Side-chain choices in a nanobody against LSm1

The starting design is a 125-residue nanobody modelled against the strands of microsporidian U6 snRNA-associated Sm-like protein LSm1, which it meets with all three CDR loops and part of its framework.

Target sequence: MASGDFDDTRDYEKYLEQEVVVMLRDGRYLYGVMKSFDQFNSVTLDGVIERIFHDTRYAERRHELFIIRGENITMIGLSPPDVEEGLEQADFWALKNEILGL

Starting nanobody: EVQLLESGGGEVQPGGSLRLSCAASGFTVSDYIMSWYRQAPGKQREWVSTILDGGMPVYAESVKGRFTISRDNAKNTLYLQMSSLRAEDTAVYYCAKSSVRPGAVEFTEDDLGYWGQGTLVTVKP

Here is the predicted structure of the unmutated complex.
Amino acid sequence: MASGDFDDTRDYEKYLEQEVVVMLRDGRYLYGVMKSFDQFNSVTLDGVIERIFHDTRYAERRHELFIIRGENITMIGLSPPDVEEGLEQADFWALKNEILGL
Amino acid sequence: EVQLLESGGGEVQPGGSLRLSCAASGFTVSDYIMSWYRQAPGKQREWVSTILDGGMPVYAESVKGRFTISRDNAKNTLYLQMSSLRAEDTAVYYCAKSSVRPGAVEFTEDDLGYWGQGTLVTVKP
């Protein structure tokens, strides 16, 4: 954990209106444009691609709007939504069920 | 029972203004994420603006700077103040309420479980 409290609002200002990737605690990745954040580190993304990865496969689904609470965010970075060469696209629900052992 | 009733639509000249209202019952507006969407004839429903349960407004790029979302907790009513209206803003405008509980960890448009009947806004060419 980084040093004590600091202004999380200032940490996110550089991401406003930028293409970002948000890594969630449950291993999902969200790619989209950050439209807002608040004092509780909730983040609003526009034009979102939700991705999951398993072995050499990935799957995605799209959302127009995605709001995520800061407590579930592991990392935010500047990133376009490009997918690494060599990964095979799979069905989202099939891959998600495989990851969950369902 | 959750009910949402939009009003305030009408005909307006380009550059004009309108205020839409969404009277809510069966829940407290300030406890939930609330949104405005619109649907022009022959087009898919389009996100316009959202107000978070903490009160932070968010806008689609096409309306940012022209529209203001707000709420009046005493009247349990959500508003959309529209200004600098253009022909492209002609649509049926819908108020929508999140179905997720306050404090839920994430929200997407798929979580908008309650929709009003809509109010028509026509901006004359």

Numbering runs sequentially along each chain. The binder's CDR3 pairs backbone to backbone with target Ile67 and Arg69, while binder Ile33, Trp47, Thr50 and Leu52 cover target Leu65 and Ile67. Salt bridges join binder Asp53, Glu61, Lys64 and Glu106 to target Arg69, Lys35, Glu17 and Arg28, respectively. All structures and binding outcomes here are computed, not measured. Each candidate is built on the running best, initially this design, and compared with it.

Is there any binding penalty from changing glycine 103 to tryptophan? Yes, a penalty is predicted. This CDR3 glycine only grazes target Arg69, and with tryptophan the binder cannot be placed reliably. The loop may need glycine's small size or backbone freedom.

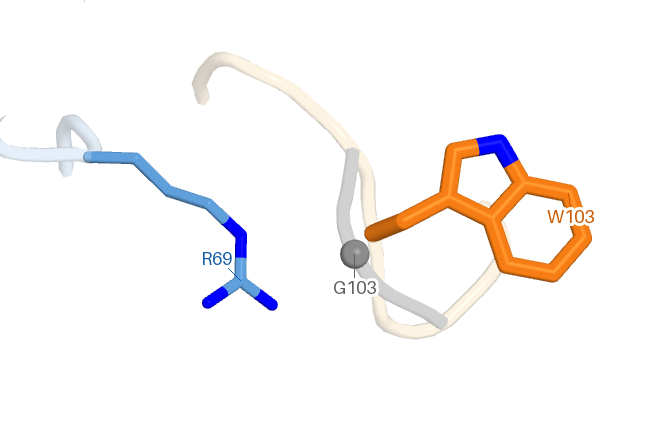
Glycine 103 to tryptophan beside target Arg69, with the old residue gray, the new side chain orange and the target blue. Only one of the repeated predictions is pictured each time, with dashes for its possible hydrogen bonds; the text follows the consensus of the predictions, so the two can differ.

Were the binder to carry methionine 56 to phenylalanine and aspartate 110 to histidine, how would it fare? Likely worse than the running best. Met56 in CDR2 rests on target Phe37 and Asp38, while Asp110 in CDR3 brushes target His63. The candidate's position is uncertain, and neither substitution can be blamed alone.

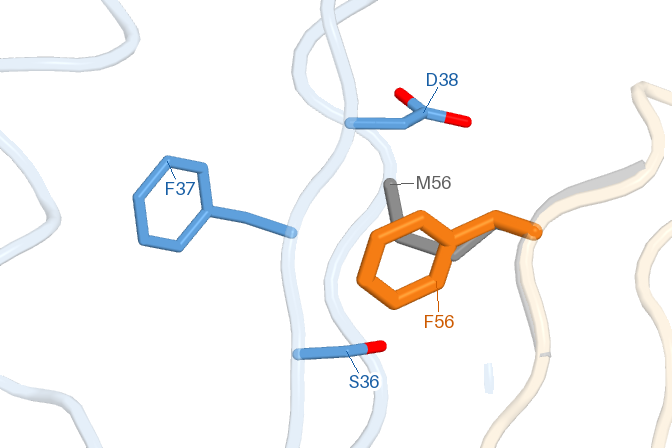
Methionine 56 to phenylalanine, laid onto the earlier design's pose, with target Ser36, Phe37 and Asp38.

What happens to affinity when valine 58 to tyrosine and glutamate 106 to leucine are introduced? Predicted affinity falls. Val58 in CDR2 lies against target Thr44, and Glu106 in CDR3 contacts target Arg28 and Phe66. No dependable arrangement emerges afterward. Leucine cannot keep the salt bridge, though tyrosine's bulk could also contribute.

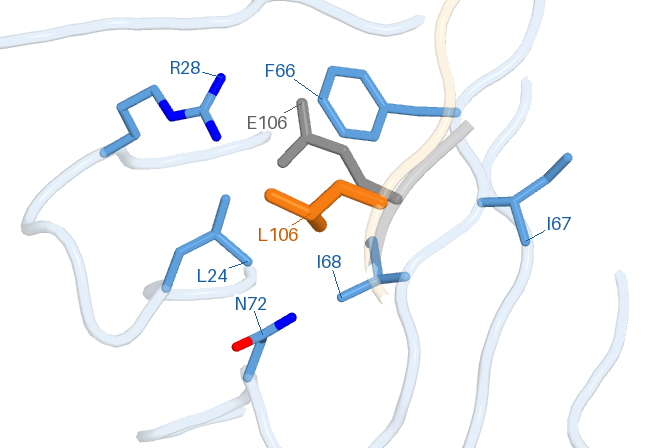
Glutamate 106 to leucine, with target residues including Arg28 and Phe66.

Should a candidate with isoleucine 33 to phenylalanine and glutamate 109 to valine bind worse than the running best? Yes, it is expected to. Ile33 in CDR1 touches target Ile67, and Glu109 in CDR3 hydrogen-bonds to the backbone of target Glu64 and Leu65. The new contacts are unresolved, but valine's side chain cannot form hydrogen bonds, and phenylalanine may crowd its site.

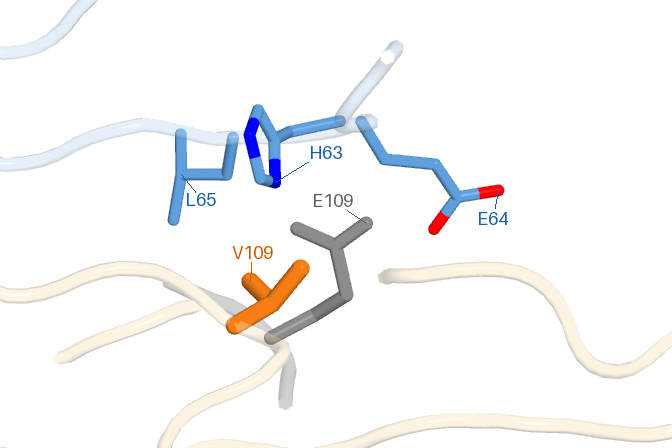
Glutamate 109 to valine, with target His63, Glu64 and Leu65.

Would methionine 56 to glycine make the binder better? Probably, yes, and this candidate becomes the running best. Glycine gives up the packing on target Phe37 and Asp38, and binder Trp47 loses touch with target Glu64. Lost contacts do not explain a gain, though CDR2 may settle more easily without a side chain here.

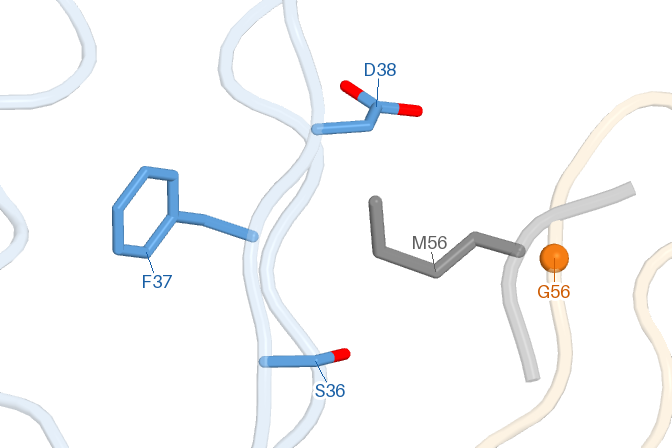
Methionine 56 to glycine, with target Ser36, Phe37 and Asp38.

Does phenylalanine 107 to threonine make a better or a worse binder? A far worse one, by prediction. Phe107 in CDR3 both packs against target Ile67 and pairs with its backbone, whereas the threonine candidate finds no convincing fit. The large nonpolar ring probably helps hold that pairing in place.

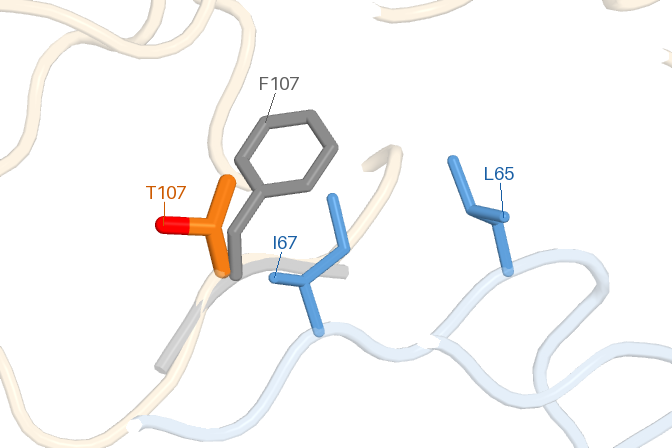
Phenylalanine 107 to threonine, with target Leu65 and Ile67.

Does valine 105 to glycine carry a binding penalty? Yes, a large predicted one. Val105 in CDR3 shares a backbone hydrogen bond with target Arg69 and leans on target Asn72. With glycine the binder's placement becomes doubtful, perhaps because this stretch grows too flexible to stay paired.

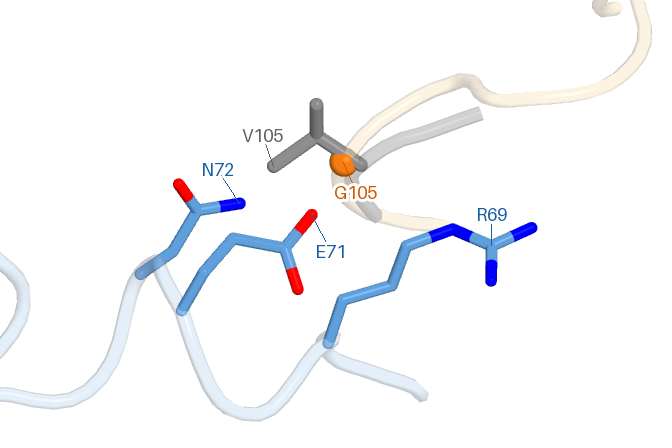
Valine 105 to glycine, with target Arg69, Glu71 and Asn72.

How would the binder fare with leucine 52 to serine and proline 57 to threonine? Likely better, and both CDR2 substitutions are carried forward. Ser52 trades leucine's packing on target Ile67 for a hydrogen bond to target Asp38. Thr57 makes a backbone hydrogen bond to target Ser36, where proline had no lasting contact.

Binder Gly54 also gains a backbone bond to target Asp38, and binder Ile33 again meets target Ile67, although binder Asp53 now sits near the like charge of target Asp38. The new polar network plausibly outweighs that repulsion, but the two substitutions' effects cannot be separated.

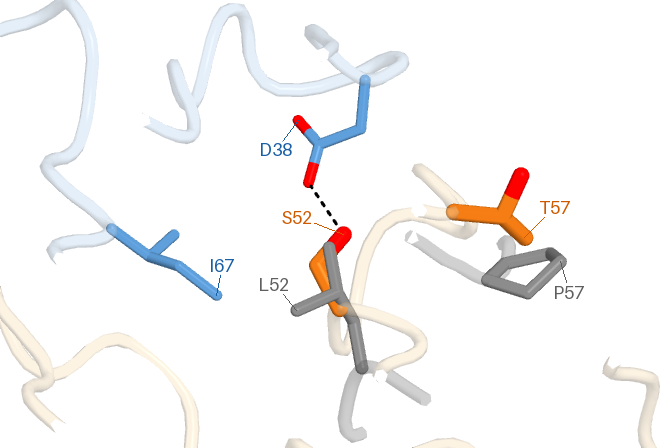
Leucine 52 to serine and proline 57 to threonine, with target Asp38 and Ile67.

What does glycine 56 to histidine do to affinity? Computed affinity falls. Glycine only skims target Ser36, Phe37 and Asp38. Histidine presses on that aspartate, and the hydrogen bonds to it from binder Ser52 and Gly54 disappear. Bulk here again seems to hinder CDR2.

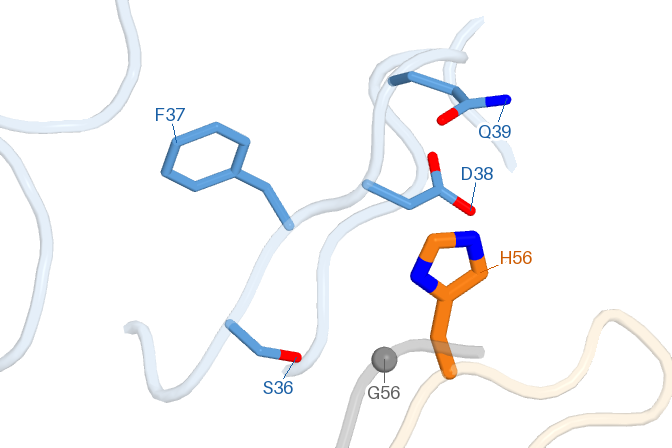
Glycine 56 to histidine, with target Ser36, Phe37, Asp38 and Gln39.

Should we expect weaker binding from threonine 50 to alanine with aspartate 53 to glutamate? Yes, much weaker binding is predicted. In CDR2, Thr50 sits against target Leu65 and Asp53 pairs with target Arg69. The candidate yields no trustworthy complex. Reduced packing, a misplaced charge on the longer side chain, or both could be responsible.

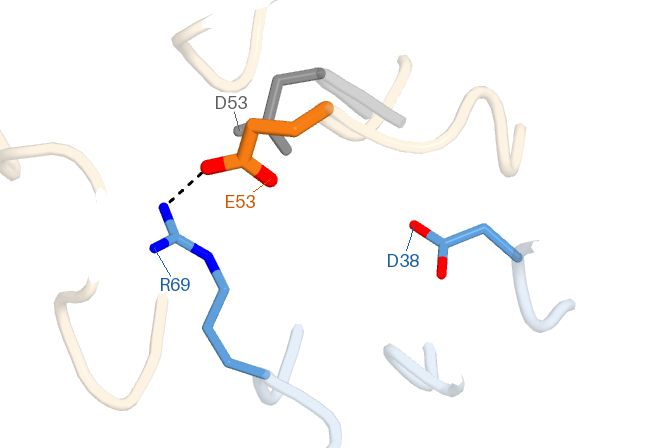
Aspartate 53 to glutamate, with target Asp38 and Arg69.

Would valine 105 to alanine improve the binder? Probably, yes, and it joins the running best. Alanine keeps the backbone bond to target Arg69 but drops the packing on target Asn72, while binder Thr57 loses its bond to target Ser36. The contacts leave the gain unexplained. A methyl group may fit more easily than valine while restraining the backbone more than glycine.

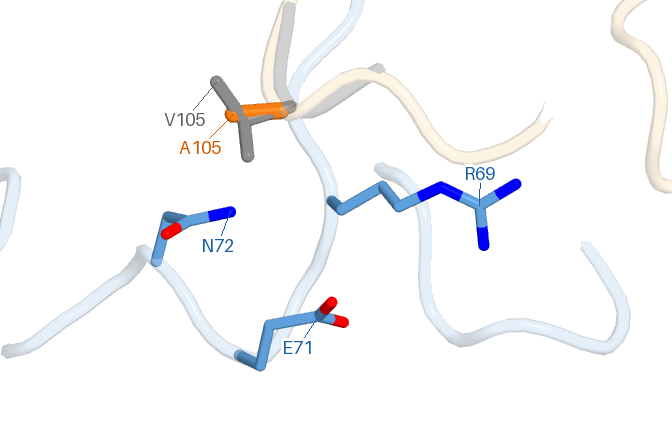
Valine 105 to alanine, with target Arg69, Glu71 and Asn72.

Is the binder better or worse with glycine 103 to glutamate? It is predicted to be far worse. Binder Gly103 now makes a backbone hydrogen bond to target Arg69, which glutamate hardly reaches despite its opposite charge. Binder Pro102 bonds to that arginine instead, and binder Gly54 loses its bond to target Asp38, suggesting an unfavorable shift.

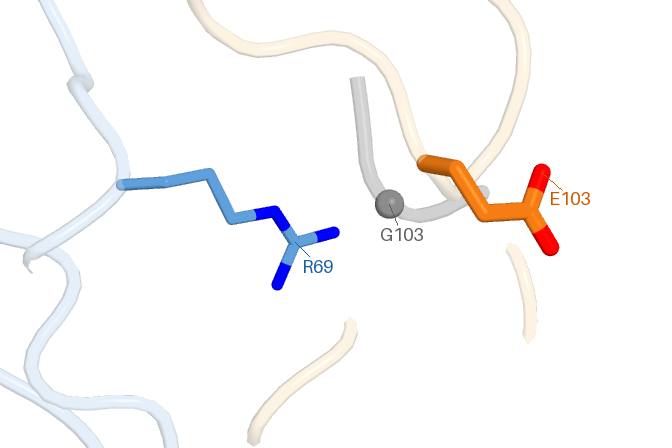
Glycine 103 to glutamate, with target Arg69.

Is there a cost to binding from threonine 108 to tyrosine? Yes, a large one is computed. Both residues pack from CDR3 onto target His63 and Phe66, but with tyrosine, binder Gly103 loses its bond to target Arg69 and binder Glu109 its packing on target His63. The ring may displace the surrounding loop.

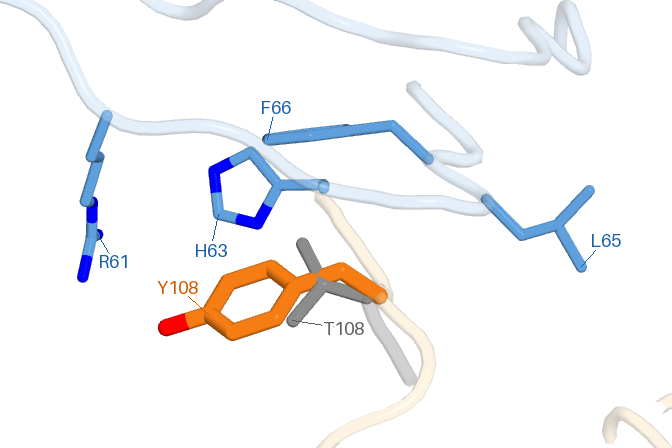
Threonine 108 to tyrosine, with target Arg61, His63, Leu65 and Phe66.

Were the binder to carry glycine 54 to phenylalanine, how would it compare? Likely far worse than the running best. The ring adds packing on target Asp38, Ser42 and Ile67, but binder positions 52 and 54 stop hydrogen-bonding to that aspartate, and binder Gly103 releases target Arg69. Extra packing appears a poor exchange for these bonds.

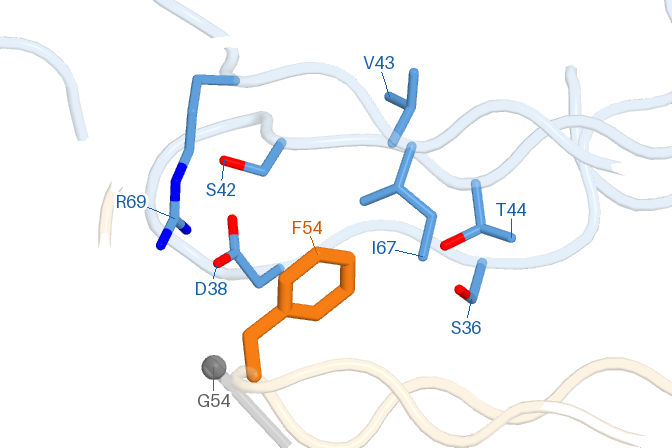
Glycine 54 to phenylalanine, with target residues including Asp38, Ser42 and Ile67.

What happens to affinity with threonine 108 to isoleucine? Modelled affinity falls. Isoleucine meets target His63 and Phe66 just as threonine does, so the contacts offer no explanation. Threonine's smaller size or polarity may suit this site.

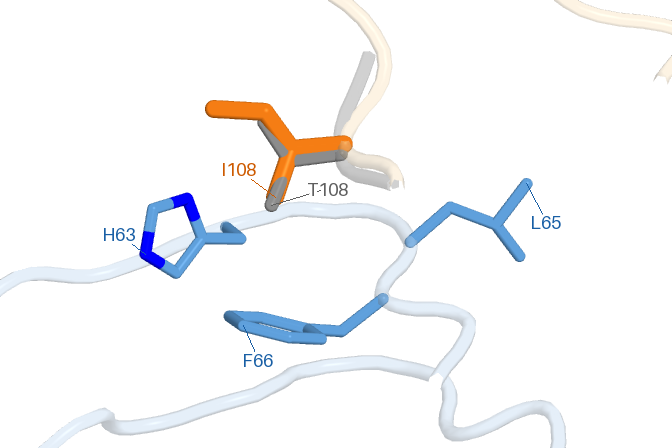
Threonine 108 to isoleucine, with target His63, Leu65 and Phe66.

Should isoleucine 33 to leucine with aspartate 53 to glutamine weaken binding? Yes, the prediction is far worse, with no clear binding arrangement. Leucine reshapes a side chain that fits against target Ile67, and glutamine removes the charge that pairs with target Arg69. Either could outweigh any relief from repulsion by target Asp38.

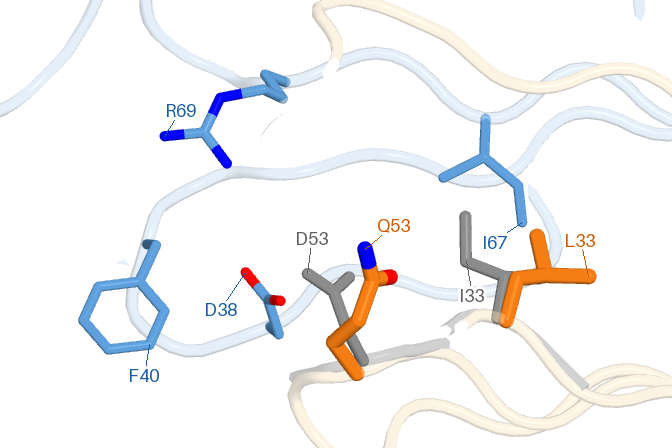
Aspartate 53 to glutamine and isoleucine 33 to leucine, with target Asp38, Phe40, Ile67 and Arg69.

Would glycine 103 to aspartate make the binder better? Probably not; it looks worse. Aspartate scarcely contacts target Arg69, and glycine's backbone bond again passes to binder Pro102. Aromatic and acidic replacements all fare worse, suggesting that this loop prefers no side chain here.

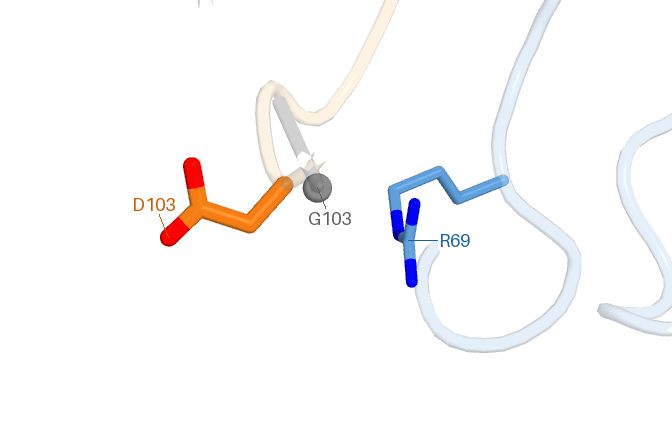
Glycine 103 to aspartate, with target Arg69.

Does glutamate 106 to methionine give a better or a worse binder? A far worse one is predicted, and its position on the target is unresolved. Methionine could in principle keep glutamate's packing on target Phe66, but not its salt bridge to target Arg28. The charge probably matters, consistent with the earlier leucine candidate.

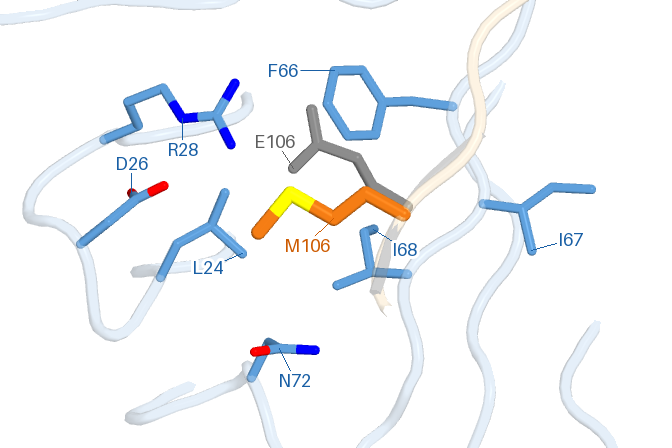
Glutamate 106 to methionine, with target residues including Arg28 and Phe66.

The best design overall carries leucine 52 to serine, methionine 56 to glycine, proline 57 to threonine and valine 105 to alanine. It is predicted to bind far better than the start, with moderate confidence in the modelled interface.

Final nanobody: EVQLLESGGGEVQPGGSLRLSCAASGFTVSDYIMSWYRQAPGKQREWVSTISDGGGTVYAESVKGRFTISRDNAKNTLYLQMSSLRAEDTAVYYCAKSSVRPGAAEFTEDDLGYWGQGTLVTVKP

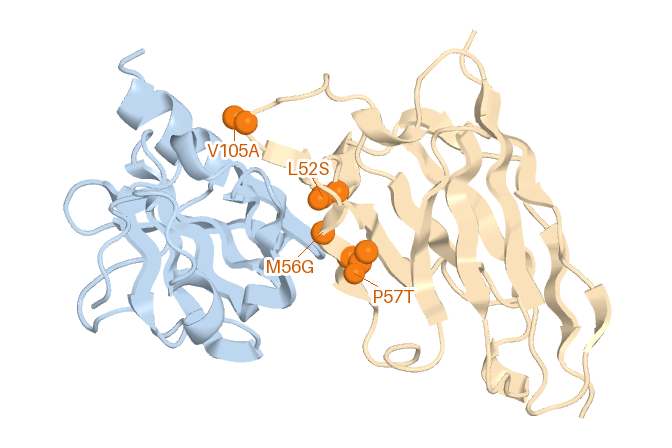
The whole final complex, with the target pale blue, the binder pale orange and side chains that differ from the start as orange spheres.

The predictions favor a binder whose CDR3 pairs with the backbone of target Ile67 and Arg69, supported by flexible Gly103, small Ala105, acidic Glu106, aromatic Phe107 and compact Thr108. In CDR2, they favor Ser52 and Gly54 hydrogen-bonding to target Asp38, alongside binder Gly56 and Thr57. Packing from binder Ile33, Thr50 and Val58 and polar contacts from binder Asp53 and Glu109 also look worth keeping, though these positions change only in paired substitutions. The changes to avoid in the binder are bulk at 54, 56 or 108, replacement of Gly103, glycine at 105, and loss of the charge at 106 or the ring at 107.